User: A phenylalanine on one strand of this DUF4360 domain-containing protein lies against several hydrophobic side chains of a 72-residue minibinder. How do substitutions in the binder affect this interface?

Target: MTAALVTLSPSAGASPSAGASPSAPSDRVTVDVASVNGSGCRPGSAAVAVAPDNSAFTVTYSEYLAQAGGGAPAVEGRKNCLLSLVVHVPQGFTYAVAQVDYRGFGSLQPGAVGTQKASYYFQGMSQTAQRTHKFNGALDDNWQATDTTGIEALVFAPCGEQRNFNINTELRAEVGTSDPSKTSFMALDSTDGSINSVYHFTWKQCPGR

Starting binder: MLRLRAINVGKIKRHVPPDIEADDGEDVSKFEVLAFYNPETNKVRYFIFYEGRYLQHVTKKANEKAEVEVKV

Predicted structure:
């Protein structure tokens, strides 16, 4: 099998990545959702699509919103979603996820606080990466949080084994010092396709190739 | 069905409340709808809450009446 050298240029005139572009498999990569569970996501409320060049996959959530104030019950202020994924990897390759772009919308009153948190791990492995991002009101806009792992701390799926990739996210909305009669919220819910979370693959060839 | 219209469109910011009408059997006072205008797309995002809990959101053209089917 010839490993395709994939310099992921986003356009015809894009510069190649200098010395850090691992080859992506040329065979199609697929990702199946094994489970979706949490107060922010019911089964069937998250969809996954793999980029045609195998560089990334996107997750679209349909119901994921945490809210506070405006008469909201306190339980609505913290939502989580555990997404368990099966990444179908062509023979001779394995993967890590080195960067995640979370994109959402938020409306936070002055003094309110939003939080987005994510944990990443492979099934049955103890290594867990975790990142937390905070957003202060006032906010009525799109938001983005980017999680990055340096090459030295990347955890690759073990070669020759099938282990689910688990993503546990959390959204919080807190009244803080804001007017509690007014609604504040943080959302990863996108029904128009313009807000997607993007999970960037890093590929490597398995030993003995 | 909710019929929504945001009035004071401008920068992305909260437009509260939009005009709301609801079909038979629905109590409009149980809904809260927050509307946010995006001047780059000329669209409004409507976030719909029912009895204090998030229900759904939709994106529609600004300054036009929008019909949204909701399940409560």
């Amino acid at each position: 099998m010839t490993a395709a050298l994939v310099t992921l240029s986003p356009s015809a005139g894009a510069s190649p990545s200098a010395g850090a572009s691992p080859s992506a498999p040329s065979d199609r990569v697929t990702v199946d959702v094994a489970s979706v569970n949490g107060s922010g996501c019911r089964p069937g409320s998250a969809a996954v699509a793999v980029a045609p060049d195998n560089s990334a996959f996107t997750v679209t959530y349909s119901e994921y919103l945490a809210q506070a104030g405006g008469g909201a019950p306190a339980v609505e202020g913290r939502k989580n979603c555990l997404l368990s994924l099966v990444v179908h990897v062509p023979q001779g390759f394995t993967y890590a996820v080195a960067q995640v772009d979370y994109r959402g919308f938020g409306s936070l009153q002055p003094g309110a606080v939003g939080t987005q948190k994510a944990s990443y791990y492979f099934q049955g492995m103890s290594q867990t990466a975790q990142r937390t991002h905070k957003f202060n009101g006032a906010l009525d806009d799109n938001w983005q949080a980017t999680d990055t792992t340096g090459i030295e701390a990347l955890v690759f799926a073990p070669c020759g084994e099938q282990r689910n990739f688990n993503i546990n996210t959390e959204l919080r909305a807190e009244v803080g010092t804001s007017d509690p009669s007014k609604t504040s919220f943080m959302a990863l819910d996108s029904t128009d396709g313009s807000i997607n979370s993007v999970y960037h693959f890093t590929w490597k060839q398995c030993p003995g190739r | 069905m909710l019929r929504l219209r945001a009035i004071n469109v401008g920068k992305i910011k909260r437009h509260v409340p939009p005009d709301i009408e609801a079909d038979d059997g629905e109590d409009v006072s149980k809904f809260e709808v927050l509307a946010f205008y995006n001047p780059e797309t000329n669209k409004v995002r409507y976030f719909i809450f029912y009895e204090g809990r998030y229900l759904q959101h939709v994106t529609k053209k600004a300054n036009e009446k929008a019909e949204v089917e909701v399940k409560v």

Expert: That residue is the target's F185, part of a patch with L65 and F105 that is bordered by aspartates. All structures and binding outcomes here are computed, not measured. Each candidate is compared with the reference, the best design so far.

User: Take I12→V, F47→L and R53→M. I12 has no steady contact, F47 rests on target L65, F105 and F185, and R53 forms a salt bridge with target E76. Does this candidate hold on more tightly?

Expert: Seemingly not; its predicted grip loosens sharply. No reliable binding arrangement emerges. Losing the aromatic ring, the charge pair or both could explain it.

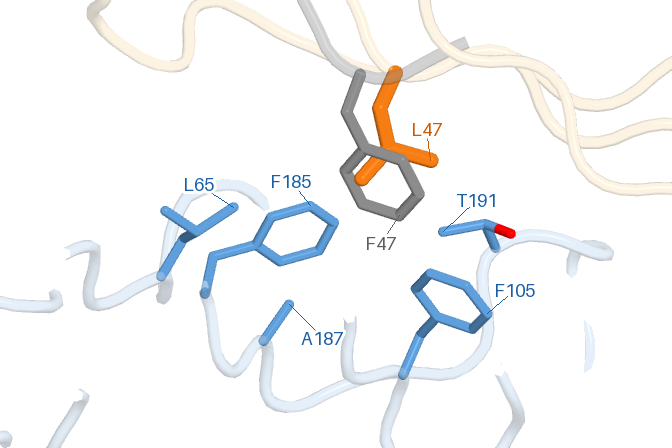
F47→L beside target L65, F105 and F185, with the old side chain gray, the new one orange and target residues blue. The close-ups each come from a single predicted structure, whose polar contacts are dashed; a bond that most other predictions lack is treated as absent in the text.

User: R14 grazes target D140, E32 hydrogen-bonds to target T183, and F36 lies against target F105, S107, D140 and F185. Good or bad for binding: R14→S, E32→Y and F36→L?

Expert: Very bad, as predicted. The binder has no convincing placement. Leucine may cover the patch less well than a flat ring, though its effect is not isolated.

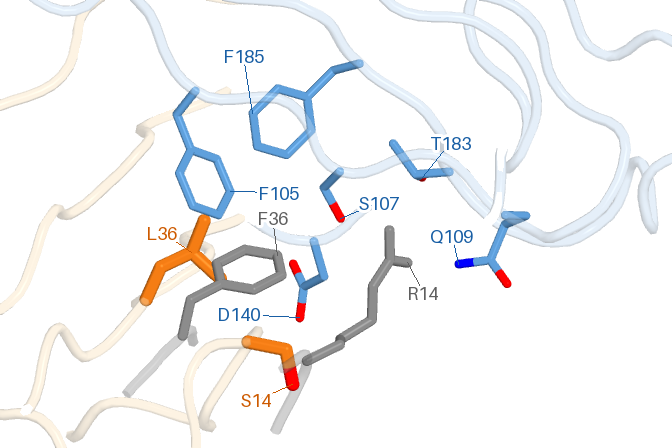
F36→L and R14→S near target F105, S107, D140 and F185.

User: What is the net effect of I12→M, R45→T and F49→M? Besides the noncontacting I12, these replace R45, which touches target F105, I195 and N142, and F49, which covers target Q67, T183 and F185.

Expert: A large predicted loss, with the docking left uncertain. Threonine lacks arginine's reach and methionine lacks a ring, so packing may suffer in both places.

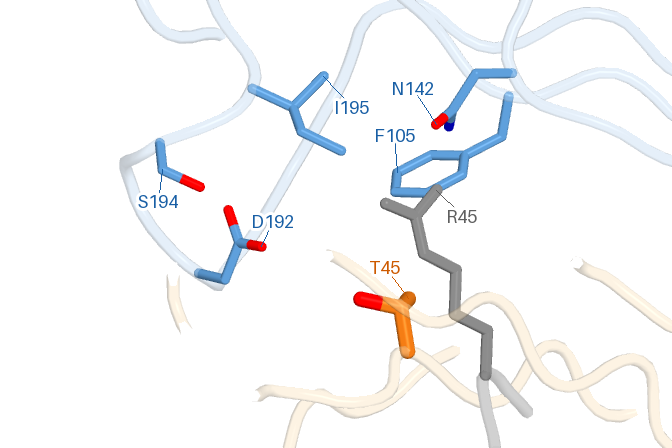
R45→T near target F105, N142 and I195.

User: R45 hydrogen-bonds to target N142, and G52 makes a backbone hydrogen bond with target Q67. What follows from R45→E with G52→Y?

Expert: Decline, and a steep one in the prediction. No dependable complex results. Glutamate may be repelled by target D192, while tyrosine could crowd or strain the glycine's loop.

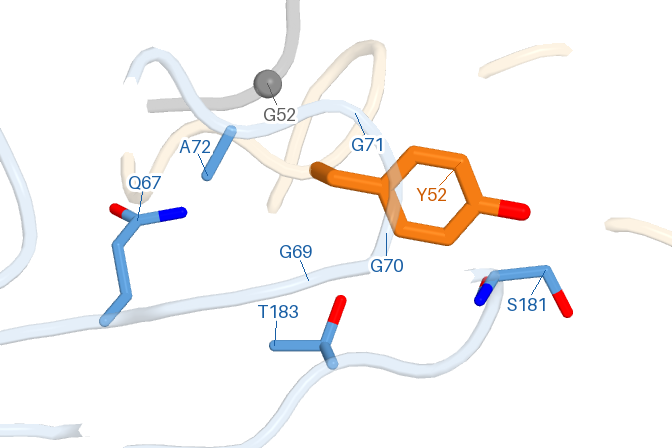
G52→Y, laid onto the reference's pose, near target Q67, G71 and A72.

User: K13 has no steady partner, F36 sits on target F105 and F185, and H57 leans on target D189. Should we expect K13→R, F36→Y and H57→R to improve the binder?

Expert: No, expect no meaningful change, so the reference stays. Y36 keeps the packing and hydrogen-bonds to target S107, while R13 and R57 form salt bridges with target D141 and D189. These new bonds may only repay the cost of displacing water.

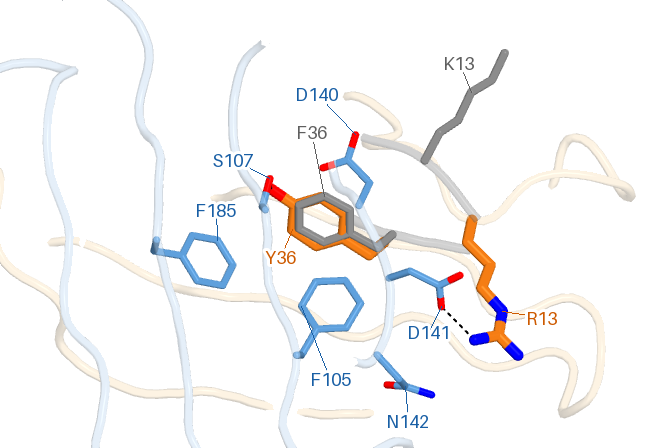
F36→Y and K13→R near target F105, S107, D141 and F185.

User: Both F36 and F49 contact target F185. Does a candidate with F36→M and F49→R grip more tightly?

Expert: Seemingly not; predicted binding is far weaker, with no trustworthy placement. Flexible side chains, one of them charged, are probably poor replacements for rings on this hydrophobic patch.

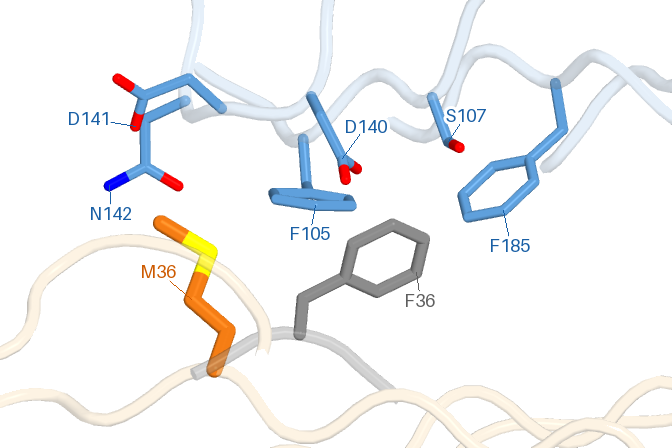
F36→M near target F105, S107 and F185.

User: Good or bad: F47→Y, F49→M and H57→I? Both phenylalanines meet target F185, and the histidine touches target D189.

Expert: Predicted to be very bad. The model cannot place the binder confidently. F49→M recurs from an earlier poor candidate, making it a suspect, but isoleucine also offers the aspartate no polar partner.

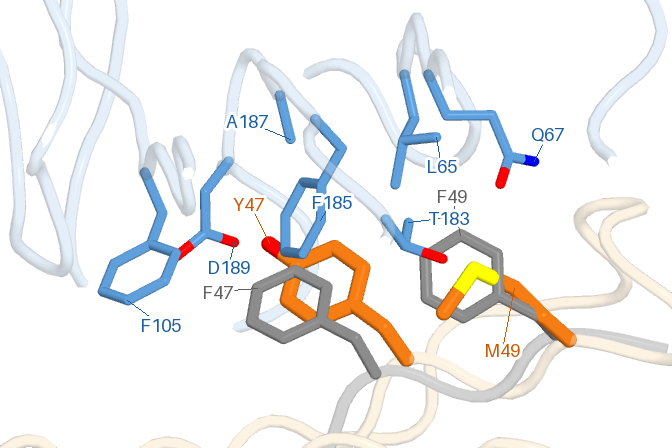
F47→Y and F49→M near target L65, Q67, F105 and F185.

User: R14 brushes target D140, while L34 and F49 rest on target T183 and F185. What is the net effect of R14→L, L34→I and F49→Q?

Expert: A large loss in computed binding, with no clear docking arrangement. Polar glutamine and isoleucine's different branching may both disturb the cover over target F185.

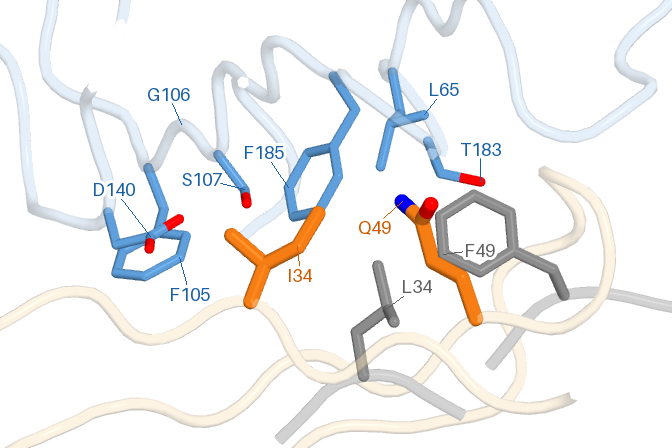
F49→Q and L34→I, laid onto the reference's pose, near target T183 and F185.

User: What about I12→A, K13→E and L34→R? Of the old residues, only L34 has steady contacts, with target T183 and F185.

Expert: Decline, by prediction. R34 hydrogen-bonds to target S107 but abandons the leucine's packing, and A12 and E13 have no steady partners. New salt bridges, R14 to target D141 and R45 to target D192, apparently cannot compensate.

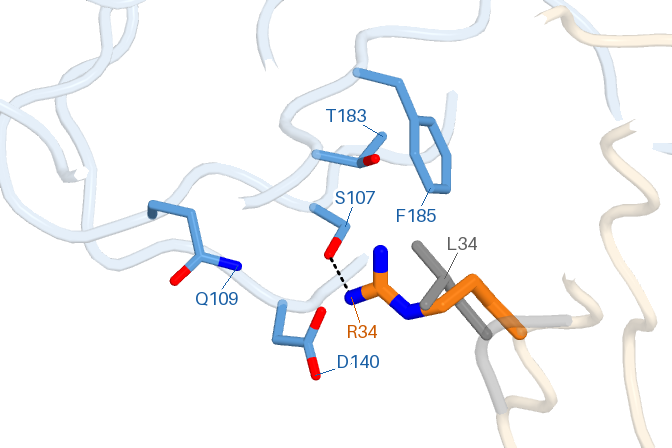
L34→R near target S107, T183 and F185.

User: E40 has no steady contact, F47 lies on target L65, F105 and F185, and T59 hydrogen-bonds to target D192. Should we expect improvement from E40→D, F47→Y and T59→V?

Expert: Yes, improvement is expected, and this becomes the reference. Y47 keeps the same partners, V59 rests against target D192 without the hydrogen bond, and D40 stays out of contact. The contacts do not explain the gain, but tyrosine at 47 seems an unlikely sole cause of the earlier decline.

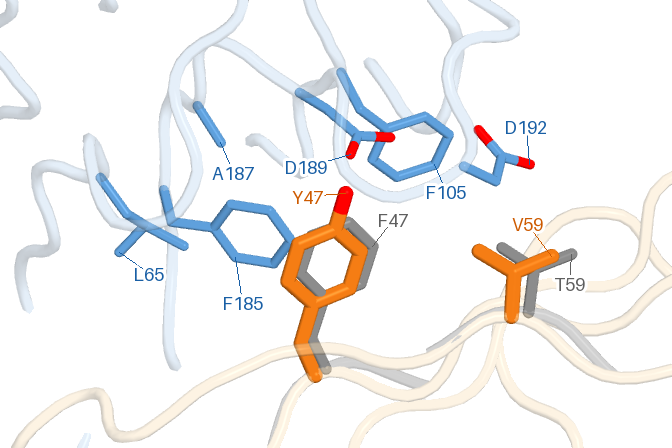
F47→Y and T59→V near target L65, F105, F185 and D192.

User: R14 now presses on target D140, E32 bonds to target T183, and F36 covers target F105 and F185. Do R14→H, E32→K and F36→H tighten the hold?

Expert: Seemingly not; the modelled grip is much looser and the placement unreliable. Histidine may be too small and polar at 36, though the charge reversal at 32 could also matter.

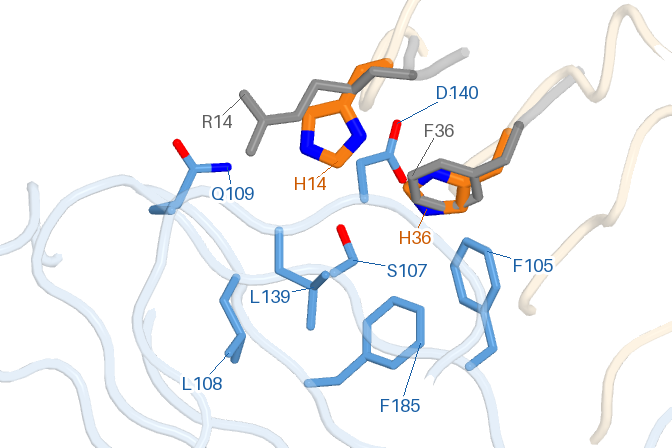
F36→H and R14→H near target F105, S107, D140 and F185.

User: Good or bad: K13→P, R14→A and L34→F? K13 lacks a steady partner, R14 contacts target D140, and L34 meets target T183 and F185.

Expert: Bad, the prediction says. F34 keeps those contacts and adds target S107, while P13 and A14 only skim the nearby aspartates. F36 shifts from target S107 toward D141, and R53 loses its packing against target P73 and E76. The bulkier ring may nudge the binder out of position, though the loop also loses positive charge.

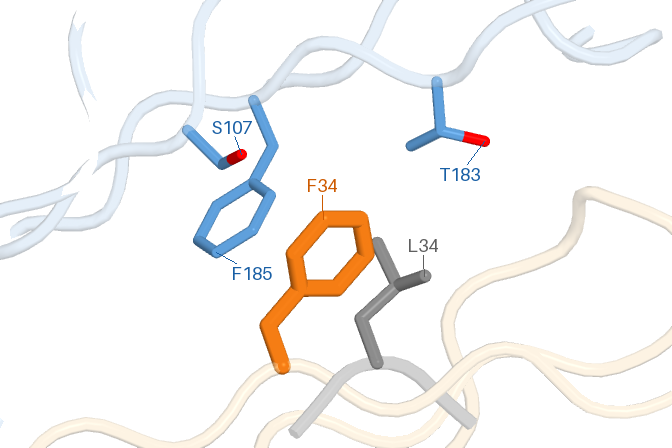
L34→F near target S107, T183 and F185.

User: E32 bonds to target T183, R53 pairs with target E76, and Y54 touches target L65 while its backbone bonds to target Q67. What is the net effect of E32→N, R53→H and Y54→A?

Expert: A large predicted loss, leaving no credible complex. Alanine can still make backbone bonds, so the missing tyrosine ring and arginine salt bridge are likelier causes.

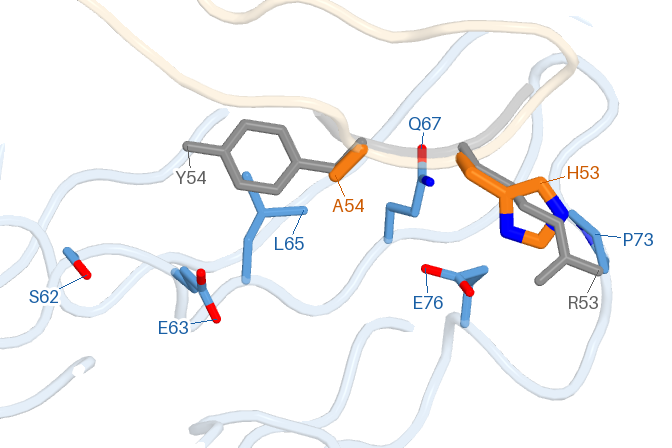
R53→H and Y54→A near target L65, Q67, P73 and E76.

User: H15 has no steady contact, and H57 hydrogen-bonds to target D189 and touches target T191. A verdict on H15→R with H57→S?

Expert: Improvement, as computed, and both substitutions enter the reference. S57 keeps the hydrogen bond with less bulk, and R15 lightly touches target S107, Q109 and D140. Salt bridges appear from K13 to target D141 and R45 to target D192. Added positive charge and a compact serine may let these acidic edges fit more closely.

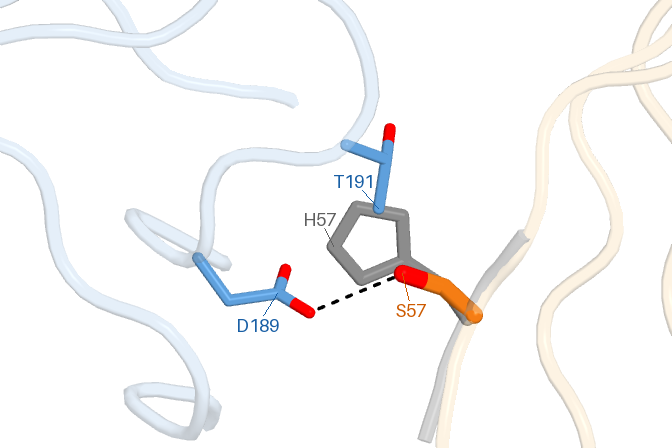
H57→S beside target D189 and T191.

User: I7 and N8 sit in a loop and A66 in a strand, none steadily touching the target. Should we expect improvement from I7→K, N8→G and A66→V?

Expert: Yes, improvement is expected, making this the reference. The new residues make no steady target contact either, so the cause is unclear. Glycine may ease a turn and valine favors strands, which could steady the binder's fold.

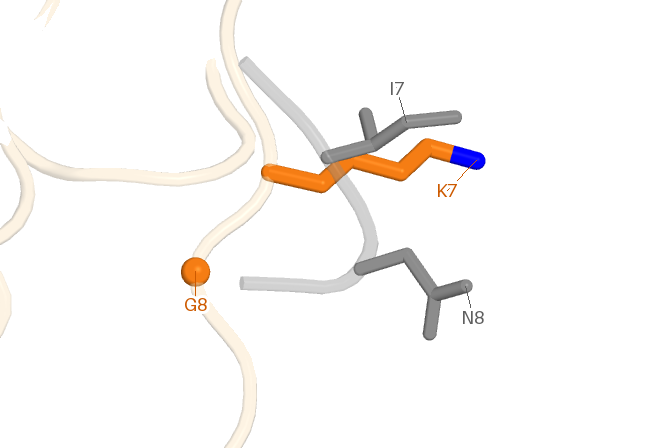
I7→K and N8→G, with no target residue close enough to be drawn.

User: Which design is best overall?

Expert: That one, which is predicted to bind far better than the start. It carries I7→K, N8→G, H15→R, E40→D, F47→Y, H57→S, T59→V and A66→V.

Final binder: MLRLRAKGVGKIKRRVPPDIEADDGEDVSKFEVLAFYNPDTNKVRYYIFYEGRYLQSVVKKANEKVEVEVKV

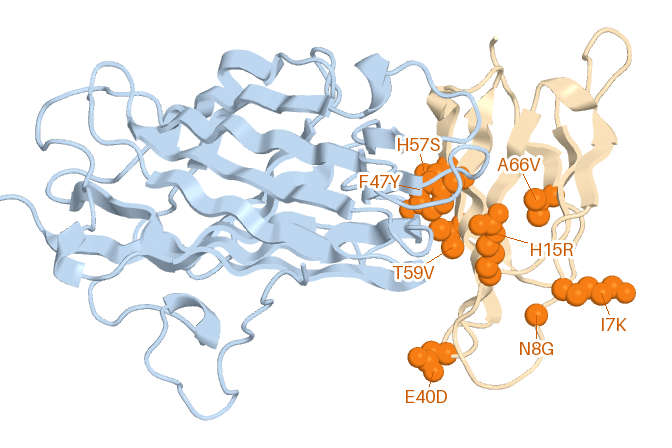
The final complex, with the target pale blue, the binder pale orange and side chains that differ from the start as orange spheres.

User: What does this target want from a binder?

Expert: The predictions favor hydrophobic cover over target L65, F105 and F185: leucine at binder position 34, phenylalanine or tyrosine at 36 and 47, phenylalanine at 49 and tyrosine at 54. Beside these, G52 and Y54 make backbone bonds with target Q67, and E32 bonds to target T183.

Around the acidic rim, they favor positive or small polar side chains: K13 at target D141, R15 at D140, R45 at D192, R53 at E76 and S57 at D189.

Because substitutions always come in groups, individual roles remain inferences. Still, the predictions argue against removing the central aromatic rings, putting bulk or charge at 34, enlarging G52, replacing R45 or R53, or assuming that extra polar bonds alone will strengthen binding.